Engineer: The target is a helix-turn-helix DNA binding domain protein from Neferthenavirus: MNTAAPITSLRQLSDAQSHAIRSLGSVMKYRTATELELSGRTLMSLVELGLVEMKSYRVQSSNPRARVSNEPIIRSYRNSMAGYRLARKGL

The starting binder is an antibody Fv: VH: EVKLVESGGGLVQPGGSLKLSCATSGFTFSDSFMYWVRQNSEKRLEWVAFIPDDGVETFYADIVKGRFTISRDNAKNTLYLQMSRLKSEDTAMYYCTRLTSFRISRGQTTPAIADWGQGTLVTVSA VL: DIQMTQTTSSLSASLGDRVTISCRASQDVFNKLNWYQQKPDGTVKLLIFYASKLHSGVPSRFSGSGSGTDYSLTISNLEQEDIATYFCQQNDDFIGTFGGGTKLEIL

Modelled complex:
């Protein structure tokens, strides 16, 4: 059960957060922060508010080469149902 | 208690039209994302049309685009599906469904269909 | 488009058995995998969301597992009321697609 008060207005968000919600708009596909041209910090703050959904995956190296490489974690984002609602109703 | 009650199904000839309705209660309809899911004679489930809470945008499976129109009347808590130029492959049980956001971890949600109507049968036969 | 495959279309088992129903996605769906139960009367209910999370009111003998492209629904200690068809559904592209279903009959 969520105990946090729902966000029902863009006025409850920072300018960066509001911009991010509007940039995600009605597109329901996951996109990275780079693809969205948004700050990962801003997107994660919206995830904490339940307005953005995030998924992450580890890039699998296709090269077993001599140098050790880190497997980076990639995060991608889309509006949740609540975030979509704000993008449409919050102007 | 959530209720979704479909109506308007029936027997229709190819090329014909039908309008399905789904009367809802037990939740805030105007805040809900809805869609129609159908089950064909081979028992396969497939989404048909999707409408967010304000009804400004609508989304359709490719096989029904241009023939079906999803709509909603938030004042009457009712979802609609207008079907035109019906084909035999449109024969199916049509379910009114409601998406719900489920919490999976702190700050993370995922959608799933928690509420299904009983369905209304549409048969398209010469 | 993401295709969901349930290679077993029909399955028979005895009361008290443990059964496992498989579902494979054509690409990684990142645990965004739901399971639904359709009773013989056509009633459909959500059982599992996010691969392994049990929906409220669903008996604990149901469990979900898997990751990546391979997912499973397990029903332990089968009861008569478990006669149904079970569908998987991915929601990684939000709207989602369904598997073909697995019909469970009890001998």
């Amino acid at each position: 059960m969520n105990t946090a008060a729902p966000i029902t207005s863009l006025r409850q968000l920072s300018d960066a957060q509001s911009h991010a919600i509007r940039s995600l708009g009605s597109v329901m596909k996951y996109r990275t922060a780079t693809e969205l041209e948004l700050s990962g910090r801003t997107l994660m703050s919206l995830v904490e508010l339940g307005l953005v959904e995030m998924k992450s995956y580890r890039v699998q190296s296709s090269n077993p080469r001599a140098r050790v490489s880190n497997e980076p974690i990639i995060r991608s984002y889309r509006n949740s149902m609540a975030g979509y609602r704000l993008a449409r109703k919050g102007l | 208690e959530v209720k979704l009650v479909e109506s308007g199904g029936g027997l229709v000839q190819p090329g014909g039209s039908l309008k399905l309705s789904c009367a809802t209660s037990g939740f805030t309809f105007s805040d809900s994302f809805m869609y129609w899911v159908r089950q064909n004679s081979e028992k396969r489930l497939e989404w048909v049309a999707f409408i967010p809470d304000d009804g400004v945008e609508t989304f359709y499976a490719d096989i029904v685009k241009g023939r079906f129109t999803i709509s909603r009347d938030n004042a009457k808590n009712t979802l609609y599906l207008q079907m035109s130029r019906l084909k035999s492959e449109d024969t199916a049980m049509y379910y009114c469904t409601r998406l719900t956001s489920f919490r999976i971890s702190r700050g993370q949600t995922t959608p799933a269909i928690a509420d299904w109507g009983q369905g209304t049968l549409v048969t398209v036969s010469a | 488009d993401i295709q969901m495959t349930q290679t077993t279309s029909s399955l028979s088992a005895s009361l008290g058995d443990r059964v496992t129903i498989s579902c494979r996605a054509s690409q990684d769906v990142f645990n965004k995998l739901n399971w639904y139960q359709q009773k013989p009367d056509g009633t459909v209910k959500l059982l599992i969301f996010y691969a392994s999370k049990l929906h409220s009111g669903v008996p604990s003998r149901f469990s979900g597992s898997g990751s990546g492209t391979d997912y499973s629904l397990t029903i332990s200690n089968l009861e008569q009321e478990d006669i149904a068809t079970y569908f998987c559904q991915q929601n990684d592209d939000f709207i989602g697609t369904f598997g073909g279903g697995t019909k469970l009959e009890i001998l």

Where do they meet?

Analyst: There are no binding measurements here; all structures and outcomes are computed predictions. HC and LC mark the binder's heavy and light chains, each numbered sequentially, and unprefixed residues are the target's.

The heavy chain faces a helix: HC F33 lies against M81 and Y84, while HC D31, HC D53 and HC D54 form salt bridges with the cluster of R85, R88 and K89. The light chain meets strand residues K55, Y57 and R78 and loop residues M28 and Y30. This design is our reference until a variant improves on it.

Engineer: Would you call HC F33N/HC G107V a stronger or weaker binder?

Analyst: Much weaker, by prediction, with no reliable pose. HC F33 loses the ring that covers M81 and Y84, and HC G107 gains bulk where it grazes V47, E48, G50 and V52. Either could be responsible.

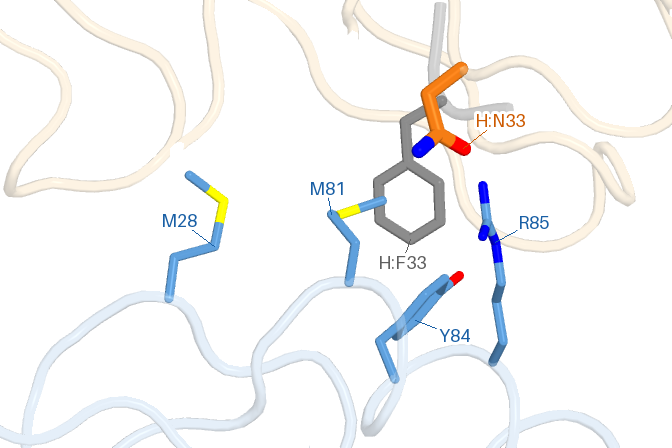
HC F33N beside M81 and Y84, with the old side chain gray, the new one orange and target residues blue. In every panel, a dashed line is a polar contact in that particular model; only those that persist from model to model count as bonds in the text.

Engineer: Is HC F33H/HC E57Y/LC F94L predicted to bind more strongly?

Analyst: No, far more weakly, and its placement is uncertain. The replacements alter the ring on M81 and Y84, the glutamate hydrogen-bonded to Y84, and the ring on M28 and R78. Their effects can't be separated.

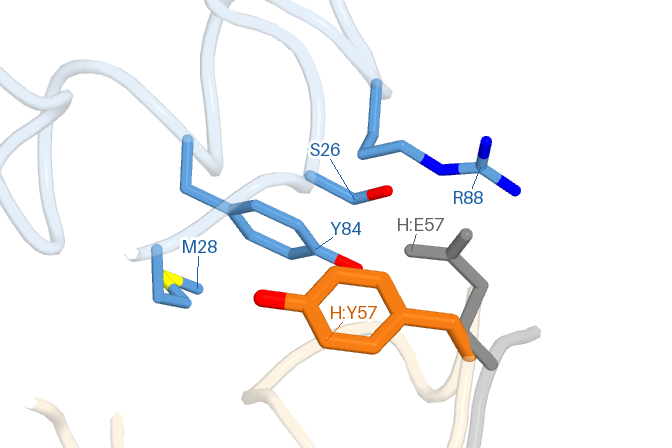
HC E57Y near S26, Y84 and R88, overlaid on the reference pose.

Engineer: How does HC P52K/HC Q108D change binding?

Analyst: It erodes predicted binding. In the reference, HC P52 rests on Y84, while HC Q108 touches V47 and hydrogen-bonds to the M54 backbone. No dependable pose emerges, but lysine may suit the basic helix poorly, and aspartate may be too short to replace glutamine.

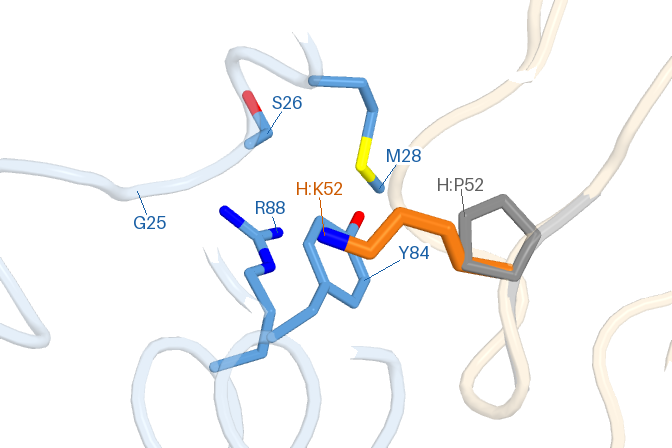
HC P52K near Y84 and R88, overlaid on the reference pose.

Engineer: Should HC P52R/HC R103Y/HC T109S be avoided?

Analyst: Yes, predicted binding drops sharply, leaving no trustworthy pose. In the reference, HC R103 has no steady contact and HC T109 hydrogen-bonds to E53. A positive charge at HC 52, near R88, is again a suspect, though unproven.

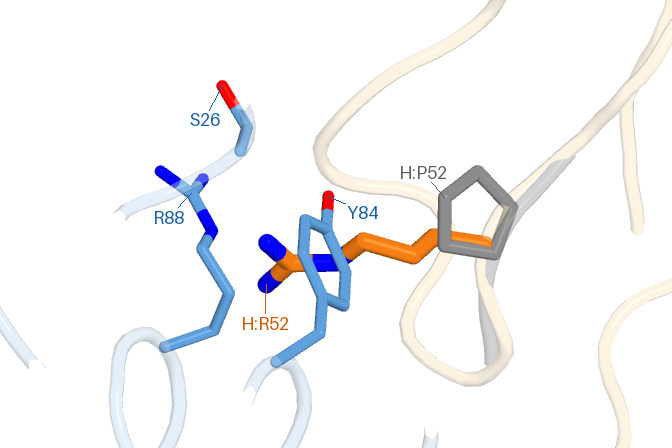
HC P52R near S26, Y84 and R88, overlaid on the reference pose.

Engineer: Does LC N91S/LC F94Y improve binding, or is it a liability?

Analyst: It improves predicted binding and becomes the reference. LC Y94 still covers M28 and R78, adds V27 and M81, and hydrogen-bonds to the backbone of N79 and M81. Its hydroxyl plausibly anchors the ring, outweighing the backbone hydrogen bond to R78 lost at LC 91, though neither replacement is tested alone.

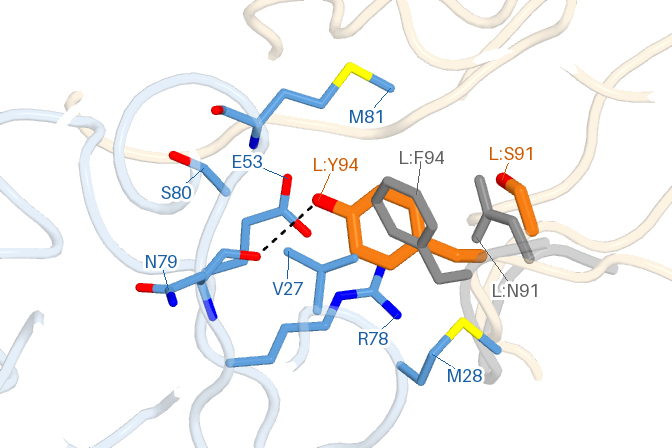
LC F94Y and LC N91S with V27, M28, R78, N79 and M81.

Engineer: Would you expect LC Y94R/LC I95Q to help engagement?

Analyst: No, it should hinder it. Arginine forms a salt bridge with E53, but gives up tyrosine's contacts with N79 and M81 and sits near the like-charged R78. Glutamine only brushes M28, where isoleucine fits closely. Repulsion and lost nonpolar contact may both contribute.

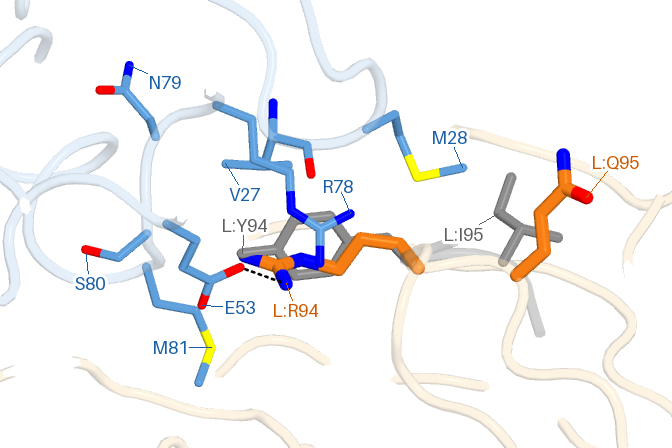
LC Y94R and LC I95Q with M28, E53 and R78.

Engineer: Would HC P52F/HC R106G/HC T109V make a stronger or weaker binder?

Analyst: Stronger, as modelled, so it is the new reference. HC F52 keeps Y84 and extends to S26 and M28, apparently bridging helix and loop. HC V109 trades a hydrogen bond to E53 for contact with G50, and HC G106 stays peripheral. The ring is an attractive explanation, but the gain belongs to the set.

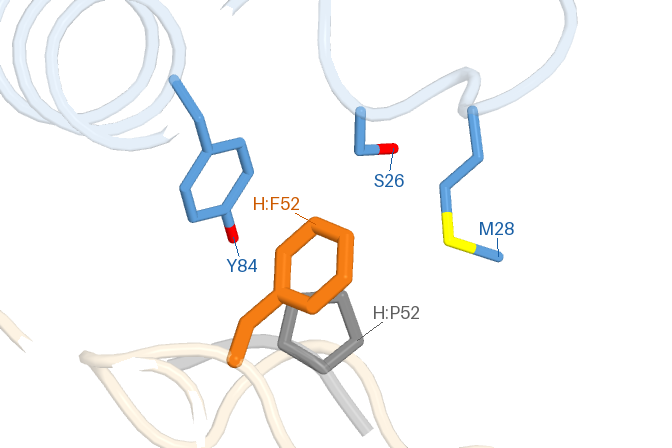
HC P52F with S26, M28 and Y84.

Engineer: Is HC F59L/LC D93E predicted to bind more strongly?

Analyst: No, it appears comparable, and the reference stands. Leucine meets M28 as phenylalanine does, and LC 93 remains marginal. The LC S91 backbone bond to R78, present again in the reference, disappears without evident cost.

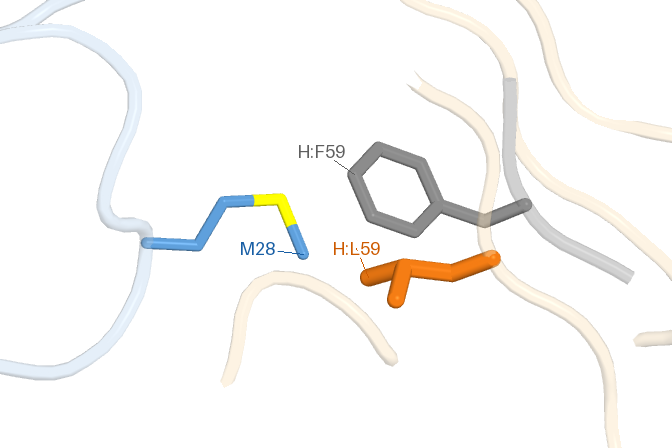
HC F59L beside M28.

Engineer: What does LC S91R/LC D92T do to binding?

Analyst: It severely erodes predicted binding, and the pose is unresolved. Both original residues hydrogen-bond to R78 through their backbones, and LC D92 pairs with K55. Removing an acid and adding arginine probably mismatches this positive patch.

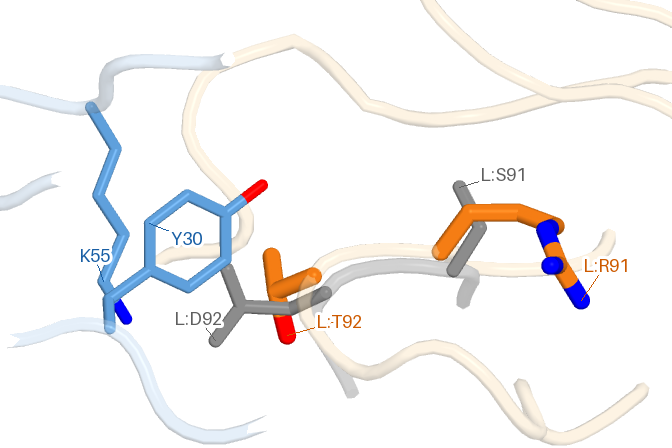
LC D92T and LC S91R with Y30 and K55.

Engineer: Should HC V56A/LC I95L be avoided?

Analyst: No, it boosts predicted binding and becomes the reference. HC 56 grazes Y84 before and after, and LC 95 stays against M28, so the contacts don't explain the gain.

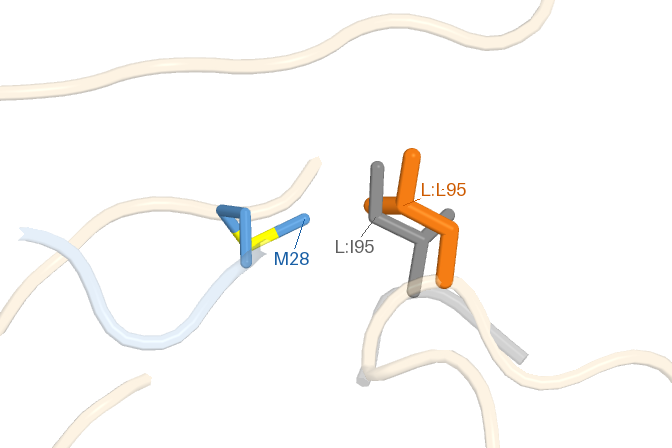
LC I95L beside M28.

Engineer: Is HC V109I/LC D92F an improvement or a liability?

Analyst: A large predicted liability, with no reliable placement. Phenylalanine cannot reproduce the salt bridge from LC D92 to K55 or its hydrogen bond to Y30. Isoleucine might also crowd G50, where HC V109 already sits.

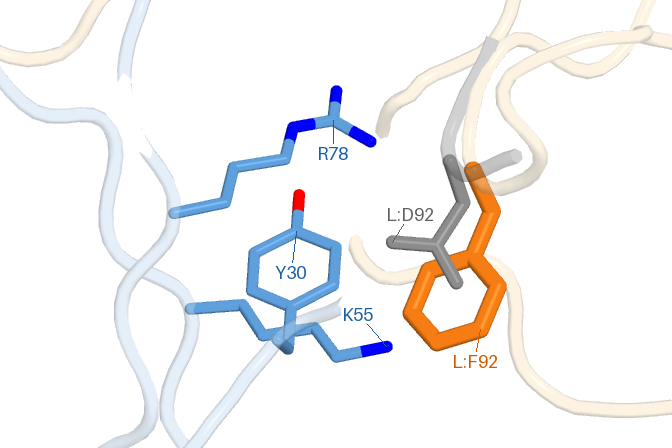
LC D92F near Y30, K55 and R78, overlaid on the reference pose.

Engineer: Would you expect HC D53Q/LC D92N to help the binder engage?

Analyst: No, it should hinder engagement greatly. HC Q53 keeps Y84 and bonds to the M81 backbone, but loses the R85 salt bridge. LC N92 keeps its backbone bond to R78 while losing K55 and Y30. Since amides remain polar, this suggests charge matters at one or both positions.

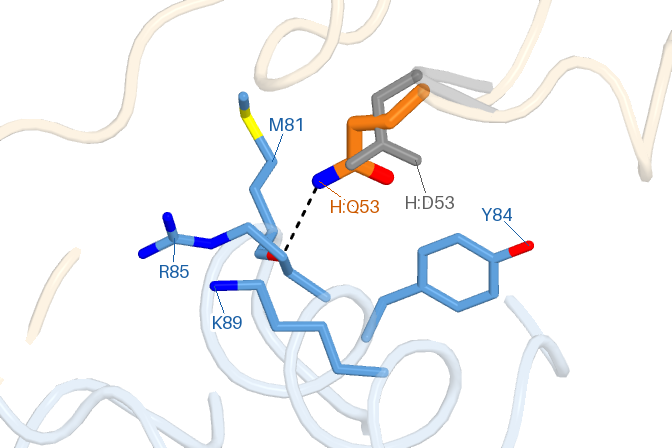
HC D53Q with M81, Y84, R85 and K89.

Engineer: Would you call HC S101R/HC G107N stronger or weaker?

Analyst: Far weaker in the prediction, without a settled pose. In the reference, HC S101 skims M81 and HC G107 bonds backbone to backbone with G50. That close approach may need glycine, although the bulky arginine could also be responsible.

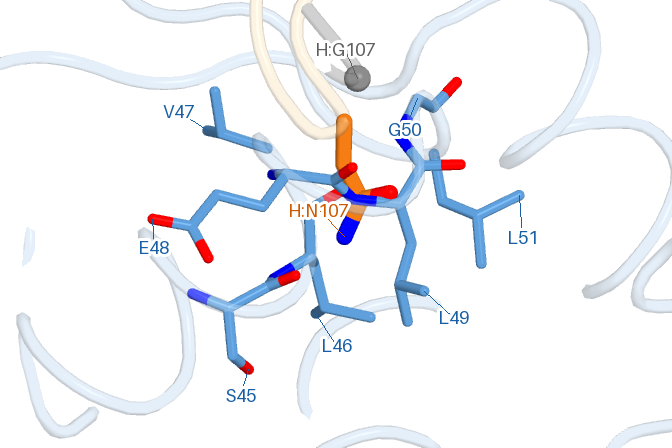
HC G107N near V47, E48 and G50, overlaid on the reference pose.

Engineer: Is HC F52Y/HC E57P predicted to bind more strongly?

Analyst: No, much more weakly. Tyrosine keeps S26, M28 and Y84 and bonds to the S26 backbone, but loses V27. Proline touches S26 without glutamate's hydrogen bond. These modest shifts hardly explain so large a drop; proline may strain the binder's loop.

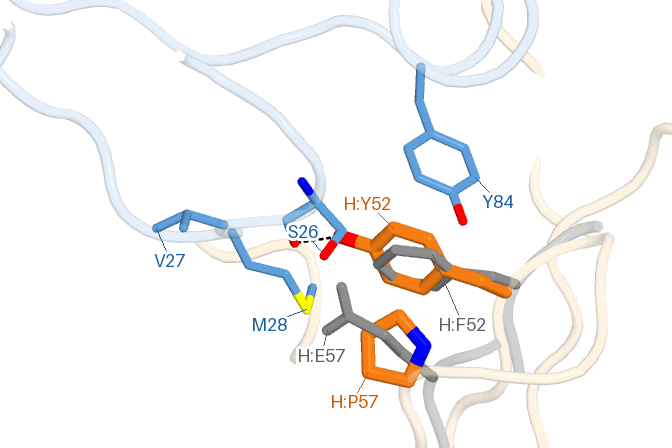
HC F52Y and HC E57P with S26, V27, M28 and Y84.

Engineer: Briefly, how does HC F52L/HC L99M change binding?

Analyst: It erodes modelled binding. Leucine at HC 52 retains Y84 but no longer reaches S26, V27 or M28, and HC M99 largely withdraws from M81. Both seem to thin the nonpolar contact.

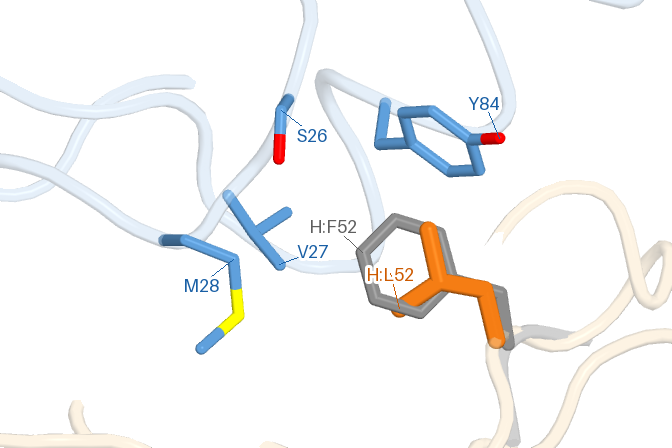
HC F52L with S26, V27, M28 and Y84.

Engineer: Should HC S30N/HC T100I be avoided?

Analyst: Not necessarily; it's predicted to be neutral, and isn't carried forward. HC 30 has no steady contact either way, and HC 100 only skims M81. HC D53 loses its contact with Y84, with no apparent penalty.

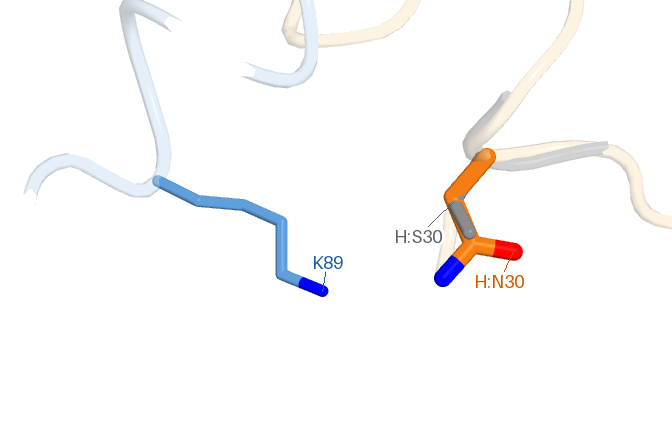
HC S30N with K89.

Engineer: Which design is best overall?

Analyst: The one carrying HC P52F/HC V56A/HC R106G/HC T109V and LC N91S/LC F94Y/LC I95L. It is predicted to bind far better than the start, with moderate confidence in its interface: VH: EVKLVESGGGLVQPGGSLKLSCATSGFTFSDSFMYWVRQNSEKRLEWVAFIFDDGAETFYADIVKGRFTISRDNAKNTLYLQMSRLKSEDTAMYYCTRLTSFRISGGQVTPAIADWGQGTLVTVSA VL: DIQMTQTTSSLSASLGDRVTISCRASQDVFNKLNWYQQKPDGTVKLLIFYASKLHSGVPSRFSGSGSGTDYSLTISNLEQEDIATYFCQQSDDYLGTFGGGTKLEIL

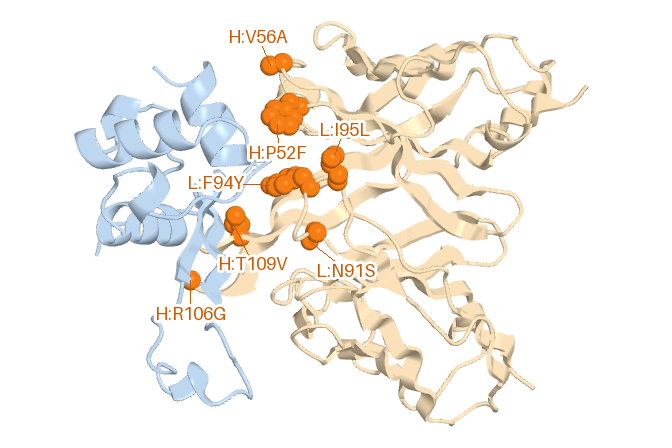
The final complex, with the target pale blue, the binder pale orange and side chains that differ from the start as orange spheres.

Engineer: What does this target want from a binder?

Analyst: The predictions favor a nonpolar center flanked by acids, though each position's role is inferred from combined replacements. Phenylalanines at HC 33 and HC 52, tyrosine at LC 94, and leucines at HC 99 and LC 95 together cover V27, M28, M81 and Y84. Aspartates at HC 31, HC 53 and HC 54 meet the basic helix, while LC D92 pairs with K55. HC 59 appears to accept phenylalanine or leucine.

They disfavor neutralizing LC D92 or HC D53, adding positive charge at HC 52, LC 91 or LC 94, shrinking the central rings, and giving HC G107 a side chain.